The target is a DUF4224 domain-containing protein from Alcaligenaceae: MPETSILLKRPELEELTGTKQPLRMAAWLERRHWVYEPPERRGEIPKVSRQHFEDRMSGKSTTPRRSGPRVDFFLTS
The starting binder is a 114-residue nanobody: QVQLVESGGGLVQAGGSLRLSCAASGSTSDIRAWGWYRQAPGKQRELVAAILGEEVSFYADSVKGRFTLSRDNAKNTVYLQMNSLKPEDTAVYYCNVLSDRLYWGQGTQVTVSS

Backbone model:
């Protein structure tokens, strides 16, 4: 029975960041400009919202764009 | 670089099924996550399903129980099995992957008629 949490689960962060060590997870997130809360206590994983993961997968935070009617200009295949 | 090719779209009656495929080529060893998105005319792109590692990490509420995302690592391919299709599922469906950056496919049209 899958249950959707507000935060990414530990296995999901391990796969995303390629490491099991919380400090290295945070370093990976920091280098790539992810939005996260750092661990407050030893052994805690960084907190990354599922919504932020969804936003990053959609490309919403990758580059600045001009506002106006020319949307999706450089998304042509 | 990673290139993505979607296939499997088409026209289908409401209640029908389609299976979308997304095959990755190029530098595929660093892919961290796969996603399927859709964009209907006049709407923003919507995340449908995503897989992070070996298990699906996300399904949109509107598709839970009807769509199944699966992965074939040997073929560097993900599949979106879409059952019980509704007219509101009509959209261009895009595959993407997260590796060193985001890579997007060209999209495949799914049209569900009533």
């Amino acid at each position: 029975m899958p249950e959707t949490s507000i935060l990414l689960k530990r296995p999901e962060l391990e796969e995303l960041t390629g490491t099991k060590q919380p400090l290295r997870m945070a370093a990976w997130l920091e280098r790539r400009h992810w939005v996260y809360e750092p661990p407050e206590r030893r052994g805690e994983i960084p907190k990354v919202s599922r919504q932020h993961f969804e936003d990053r997968m959609s490309g919403k935070s990758t580059t600045p764009r001009r506002s106006g009617p020319r949307v999706d200009f450089f998304l042509t295949s | 670089q990673v290139q993505l090719v979607e296939s499997g779209g088409g026209l289908v009656q409401a209640g029908g099924s389609l299976r979308l495929s997304c095959a990755a080529s190029g530098s595929t060893s660093d892919i961290r996550a796969w996603g399927w998105y859709r964009q209907a005319p006049g709407k923003q792109r919507e995340l449908v399903a995503a897989i992070l590692g070996e298990e699906v990490s996300f399904y949109a509420d509107s598709v839970k129980g009807r769509f199944t995302l699966s992965r074939d690592n040997a073929k560097n391919t993900v599949y979106l099995q879409m059952n019980s299709l509704k007219p509101e599922d009509t959209a261009v469906y895009y595959c993407n992957v997260l590796s060193d950056r985001l890579y997007w496919g060209q999209g495949t049209q799914v049209t569900v008629s009533s």

The site considered here is a largely helical face of the target. Its helices contribute Pro11, Glu12, Glu15, Leu16, Thr17, Trp28, Arg50, Phe53, Arg56, Met57 and Ser58, and its loops Gly18, Trp34 and Gly59. Greasy side chains thus sit among charged ones. Every structure and every change in binding described below is computed, not measured. The starting design has no pose that the model trusts, so its contacts cannot be described. Residues are numbered sequentially along each chain.

The first mutant, Leu52Ile/Phe58His, alters two CDR2 positions whose earlier contacts are unknown. It is a better predicted binder than the start and becomes the current lead. Ile52 now lies against the target's Leu8, Glu12, Glu15, Leu16 and Phe53, while His58 hydrogen-bonds to Glu54 and rests on it. Histidine's ability to hydrogen-bond, which phenylalanine's side chain lacks, may contribute, but the two mutations are not separated.

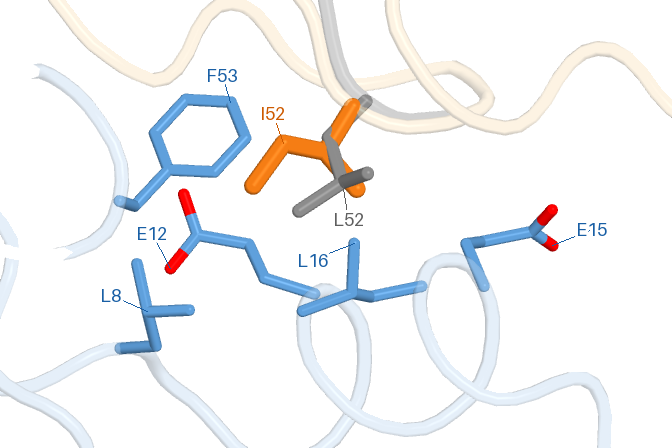
Leu52Ile, with the old side chain gray, the new one orange and the target's Leu8, Glu12, Glu15, Leu16 and Phe53 blue. These views use one predicted model apiece and draw its polar contacts as dashes; the discussion ignores those that don't recur across predictions.

Arg32Leu/Ser57Lys comes next. In CDR1, the side chain of Arg32 hydrogen-bonds to the backbone of the target's Leu16 and Thr17 and lies on Leu16; in CDR2, the backbone of Ser57 hydrogen-bonds to Arg50. The mutant is a far poorer predicted binder, and the lead stands. No trusted pose remains. Leucine cannot replace arginine's hydrogen bonds, which probably matters, though the pair leaves the blame unassigned.

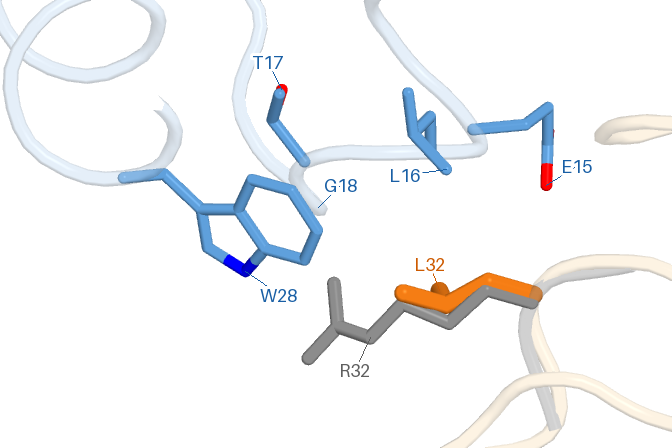
Arg32Leu, laid onto the earlier design's pose, near the target's Glu15, Leu16, Thr17, Gly18 and Trp28.

Ile52Lys/Leu102Thr replaces Ile52, with its contacts from Leu8 to Phe53, and Leu102, a CDR3 residue that rests on the target's Met57. Predicted binding is far poorer, so neither mutation is kept. The model again finds no reliable placement. Both changes put polar or charged groups where greasy ones had met greasy neighbors, a likely cost whose shares cannot be told apart.

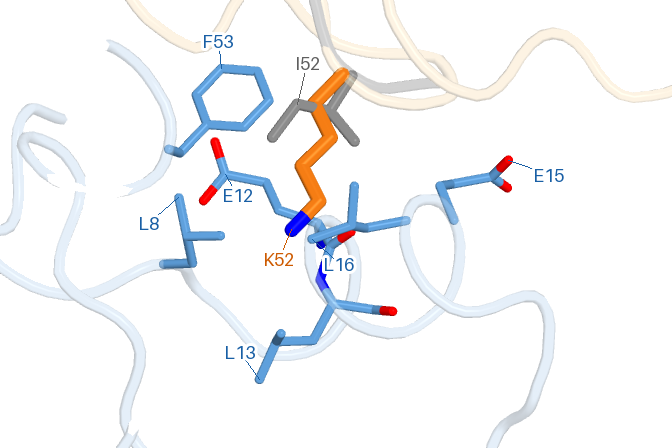
Ile52Lys, laid onto the earlier design's pose, near the target's Leu8, Glu12, Leu13, Glu15, Leu16 and Phe53.

Ile52Val tests the same CDR2 position alone, against the same set of target contacts. This mutant is a poorer predicted binder, by a plain margin rather than a large one, and isoleucine stays. Confidence in the pose is lost here too. Valine is just as greasy but slightly smaller, which suggests that the pocket around residue 52 needs isoleucine's full size.

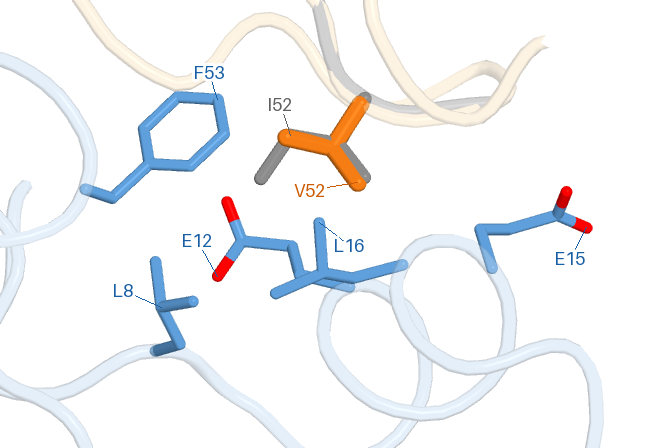
Ile52Val, near the target's Leu8, Glu12, Glu15, Leu16 and Phe53.

Arg32Glu/Leu98Val/Leu102Pro changes CDR1 and CDR3 together. Arg32 holds the backbone of Leu16 and Thr17, Leu98 packs against the target's Trp34 and Met57, and Leu102 also meets Met57. Far poorer predicted binding follows, and the lead is unchanged. With no dependable pose, only inference is possible: Glu32 places a negative charge on a face that already carries Glu12 and Glu15. The other two mutations may share the damage.

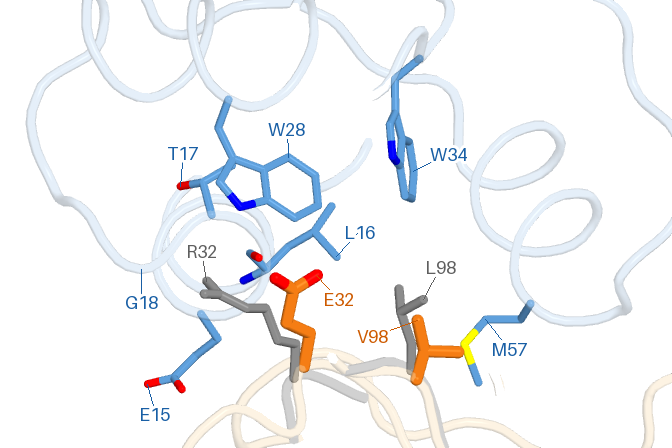
Arg32Glu and Leu98Val, laid onto the earlier design's pose, near the target's Glu15, Leu16, Thr17, Gly18, Trp28, Trp34 and Met57.

In Ser57Glu/Leu102Phe, the mutations fall on the serine whose backbone hydrogen-bonds to Arg50 and on the leucine against Met57. The mutant is a far poorer predicted binder and is dropped. Its pose is not trusted. Glutamate might have been expected to suit Arg50, so charge offers no ready explanation; the larger Phe102 may simply fit badly, but nothing isolates it.

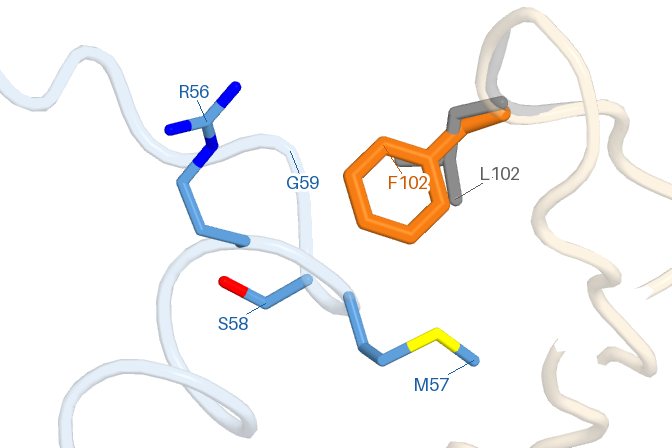
Leu102Phe, laid onto the earlier design's pose, near the target's Arg56, Met57, Ser58 and Gly59.

Glu54Asp/Leu102Val shortens two side chains while keeping their character. Glu54, in CDR2, has no lasting target contact, and Leu102 rests on Met57. The result is a better predicted binder, and both mutations enter the current lead. Asp54 lightly touches the target's Glu15, Val102 keeps Met57, and the binder's unchanged Glu55 now lies against Pro11. These modest shifts do not clearly account for the gain.

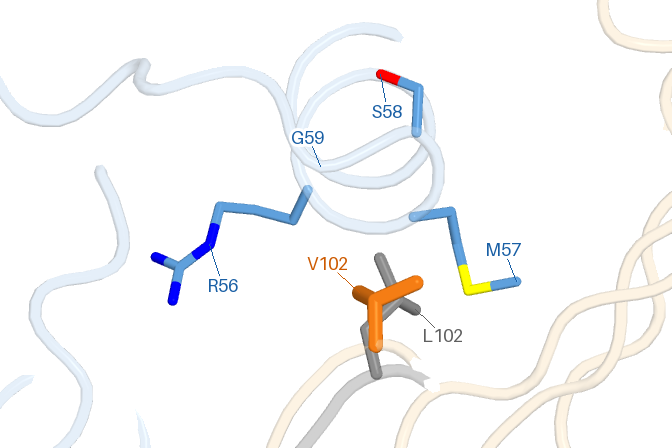
Leu102Val, near the target's Arg56, Met57, Ser58 and Gly59.

Ser57Tyr/Asn96Tyr brings in two aromatic rings. Ser57 offers its backbone hydrogen bond to Arg50, and the side chain of Asn96, in CDR3, hydrogen-bonds to the backbone of Met57. As a predicted binder this mutant is far poorer than the lead, which remains in place. No confident arrangement survives. Tyrosine is much larger than either residue it replaces, so crowding is plausible at one site or both.

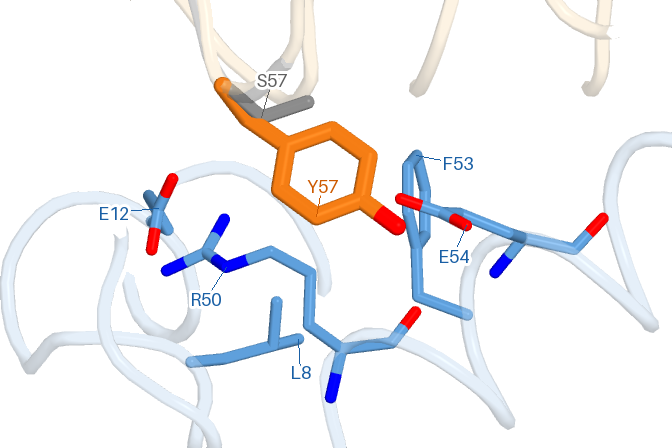
Ser57Tyr, laid onto the earlier design's pose, near the target's Leu8, Glu12, Arg50, Phe53 and Glu54.

Ala50Val/Glu55Ser/Arg101Gly affects CDR2 twice and CDR3 once. Ala50 only grazes Phe53, Glu55 lies on Pro11, and Arg101 has no lasting contact. This is a better predicted binder, and all three mutations are carried forward. Val50 now packs against Phe53 and Met57, while Ser55 and Gly101 make no steady contact. Ser57 hydrogen-bonds to Arg50, but His58 loses Glu54 and Val102 loses its firm hold on Met57. The larger greasy surface of Val50 is a reasonable, though unisolated, source of the gain.

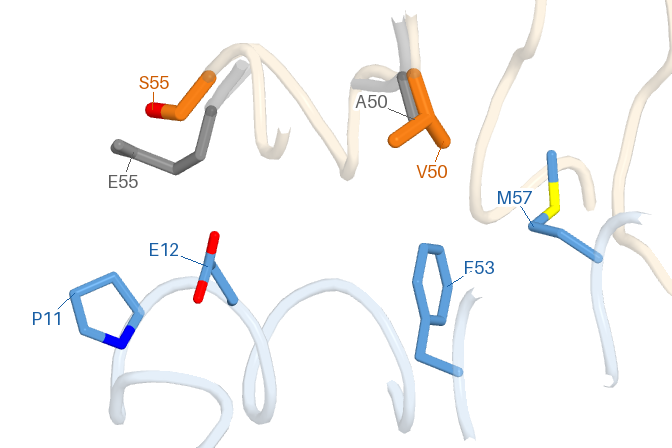
Ala50Val and Glu55Ser, near the target's Pro11, Glu12, Phe53 and Met57.

Arg32Ile/Gly35Ala/Val50Ala revisits Arg32, with its hydrogen bonds to the target's backbone, and Val50, on Phe53 and Met57; Gly35, in CDR1, just grazes Met57. Predicted binding becomes far poorer, and none of the three is kept. Ile32 packs on Leu16 and Trp28, and Ala35 on Met57, but Ala50 loses steady contact and Ser57 loses Arg50. The new greasy contacts evidently do not compensate, perhaps because isoleucine cannot make arginine's hydrogen bonds.

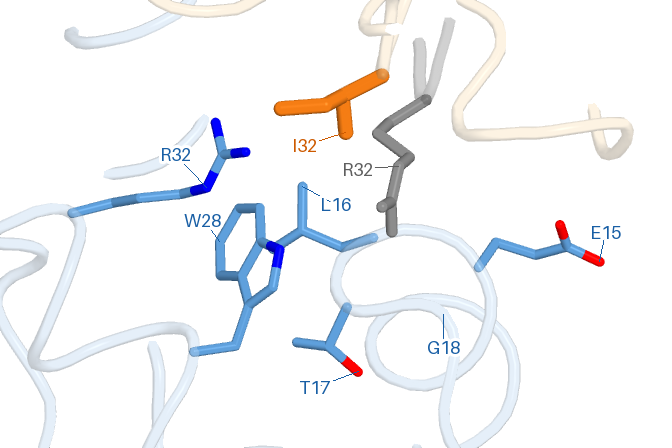
Arg32Ile, near the target's Glu15, Leu16, Thr17, Gly18, Trp28 and Arg32.

Ser57Gln/Leu98Phe alters a serine that hydrogen-bonds to Glu12 and Arg50 and a leucine packed on the target's Trp34 and Met57. The mutant is a poorer predicted binder, and the lead holds. Phe98 keeps both neighbors and adds Arg56, yet Gln57 finds no steady partner and Arg32 loses its hydrogen bond to the backbone of Leu16. Lost polar contacts may outweigh the added aromatic one.

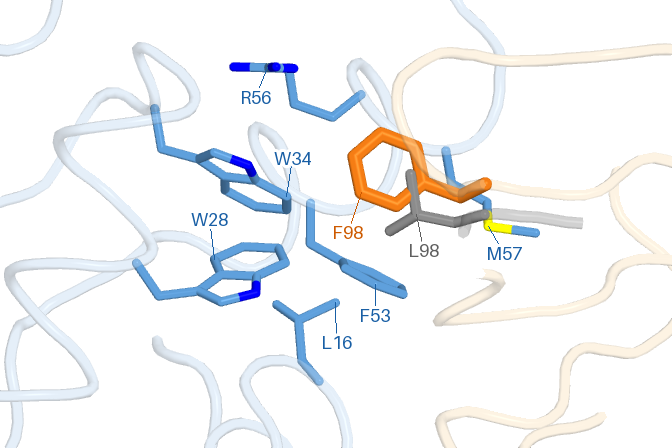
Leu98Phe, near the target's Leu16, Trp28, Trp34, Phe53, Arg56 and Met57.

Ile52Tyr/Leu98Ile changes Ile52, now set against Glu12, Glu15, Leu16 and Phe53, together with Leu98 on Trp34 and Met57. It is a far poorer predicted binder, so both original residues stay. The pose shifts: Tyr52 keeps only Glu12 and Phe53, Ile98 touches Trp34 and Arg56, and Ser57 loses Arg50. Tyrosine's bulk probably suits the space around residue 52 badly.

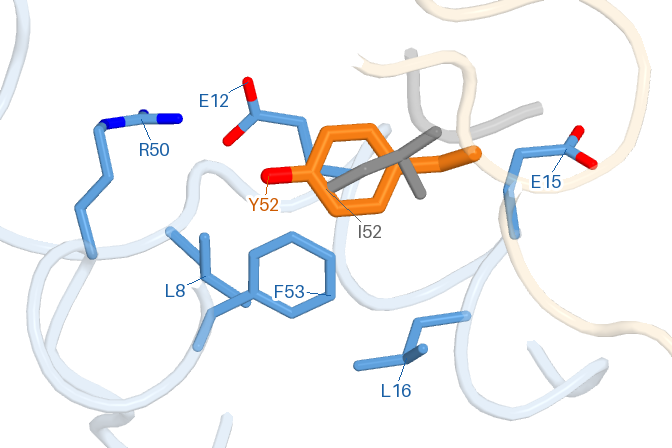
Ile52Tyr, near the target's Leu8, Glu12, Glu15, Leu16, Arg50 and Phe53.

Trp34Leu/Val102Gln pairs a CDR1 tryptophan that grazes Met57 with a CDR3 valine that grazes Arg56 and Met57. Far poorer predicted binding results, and the lead is retained. Leu34 still grazes Met57, and Gln102 even reaches Ser58 and Gly59 as well. The binder's Arg32 does come close to the target's Arg32, an unfavorable pairing of like charges, but the contacts do not explain so large a loss.

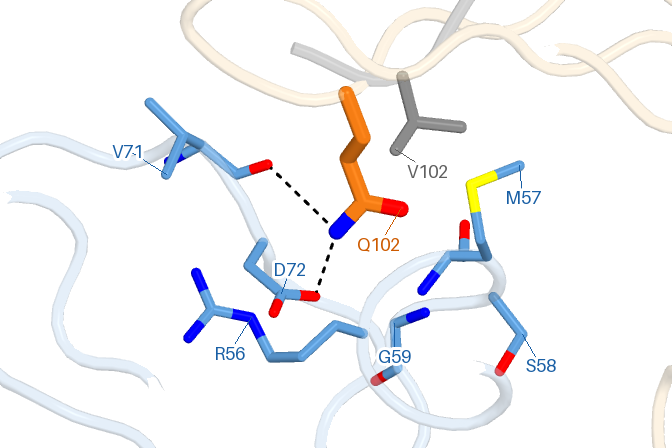
Val102Gln, near the target's Arg56, Met57, Ser58, Gly59, Val71 and Asp72.

Gly35Pro is a single mutation at the CDR1 glycine beside Met57. The mutant is a far poorer predicted binder and is set aside. No trusted pose is left. Proline is rigid where glycine is flexible, so the change may disturb the binder's own loop more than any direct contact.

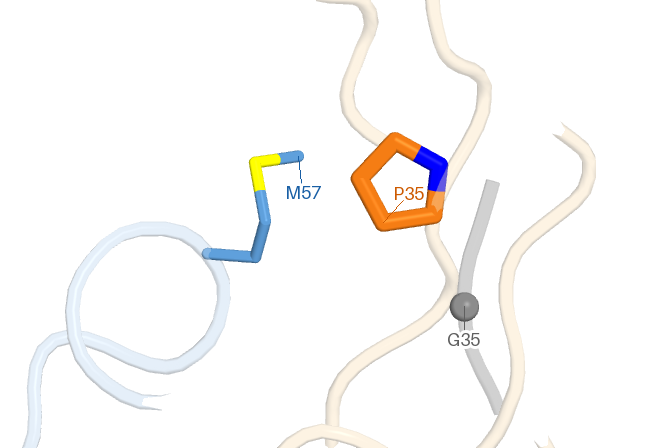
Gly35Pro, near the target's Met57.

Val50Ile/Gly53Leu/Leu98Val touches three sites: Val50 on Phe53 and Met57, Gly53 lightly against Glu15, and Leu98 on Trp34 and Met57. Predicted binding is again far poorer, and the lead does not change. The model offers no reliable pose. Leu53 would put a bulky greasy side chain beside a charged glutamate, one possible cause among three.

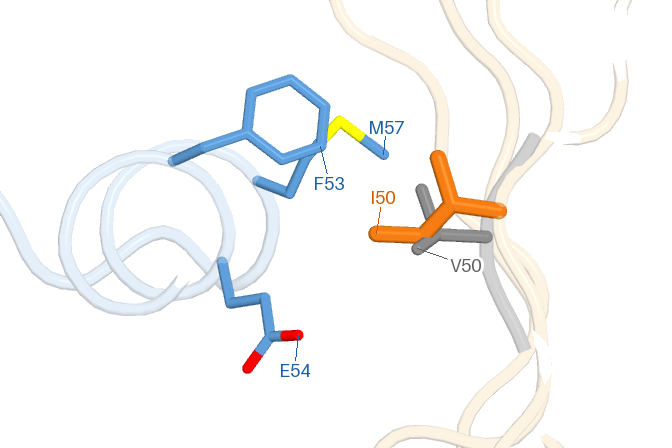
Val50Ile, near the target's Phe53, Glu54 and Met57.

Ser57Lys, now alone, replaces the serine that hydrogen-bonds to Glu12 and Arg50. It is a better predicted binder and becomes the current lead. Lys57 itself has no steady contact, but the pose shifts: Arg32 hydrogen-bonds to the backbone of Glu15 instead of Thr17, and the backbone of Asp54 hydrogen-bonds to Glu15 despite their like charges. Ala33 leaves Phe53, and Leu47 leaves Glu54. The positive charge may favor this acidic face, although no direct contact shows it.

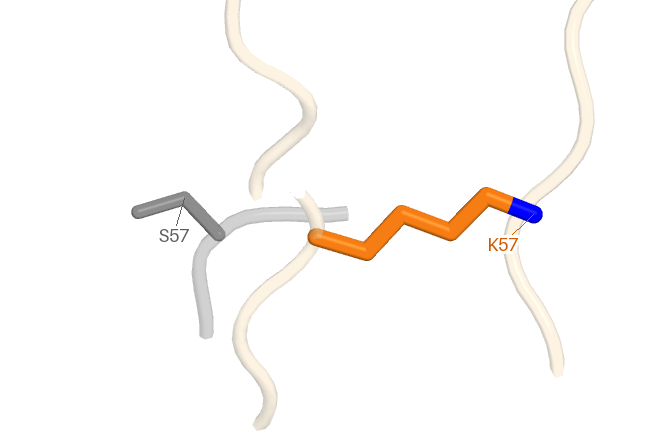
Ser57Lys, with the old binder laid onto the new pose; no target residue is close enough to be drawn.

That last mutant is the best design overall, a far better predicted binder than the start, with a confidently modelled interface: QVQLVESGGGLVQAGGSLRLSCAASGSTSDIRAWGWYRQAPGKQRELVAVIIGDSVKHYADSVKGRFTLSRDNAKNTVYLQMNSLKPEDTAVYYCNVLSDGVYWGQGTQVTVSS

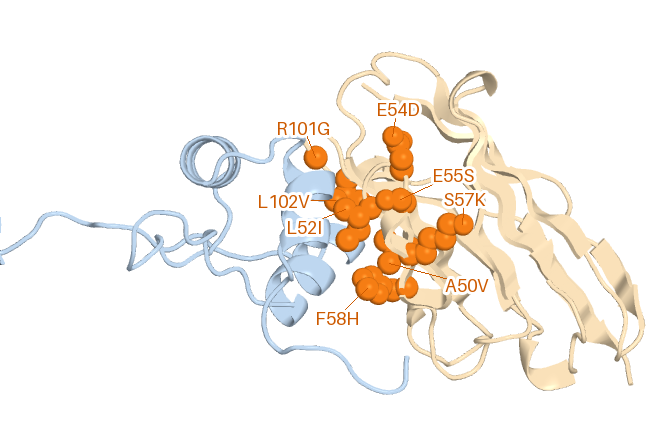
The whole final complex, with the target pale blue, the binder pale orange and the side chains that differ from the start shown as orange spheres.

For this target, the predictions favor a greasy CDR2 core framed by hydrogen bonds. Position 52 wants isoleucine, set among Glu12, Glu15, Leu16 and Phe53: valine alone weakens predicted binding, and lysine and tyrosine appear only in far poorer mutants. Position 32 favors arginine, whose side chain reaches the backbone of Glu15 and Leu16; leucine, glutamate and isoleucine all fare badly, though always in company. Valine at position 50 lies on Met57, and leucine at 98 on Trp34 and Met57; their replacements lose only in combinations, so those preferences are less certain. Asn96 is worth keeping for its hydrogen bond to the backbone of Met57. Position 102 seems to suit a small greasy residue such as valine, which ends against Gly59.

Around this core, Ser55 and His58 hydrogen-bond to Glu15 and Glu12, and Val56 packs on Pro11 and Glu15. Lysine at 57 helps in the later lead, but its earlier failure beside Arg32Leu shows that company and background matter. The clearest things to avoid are proline at 35 and any trimming of Ile52; losing Arg32 or crowding position 57 with tyrosine also looks risky, with the doubt that combined mutations leave.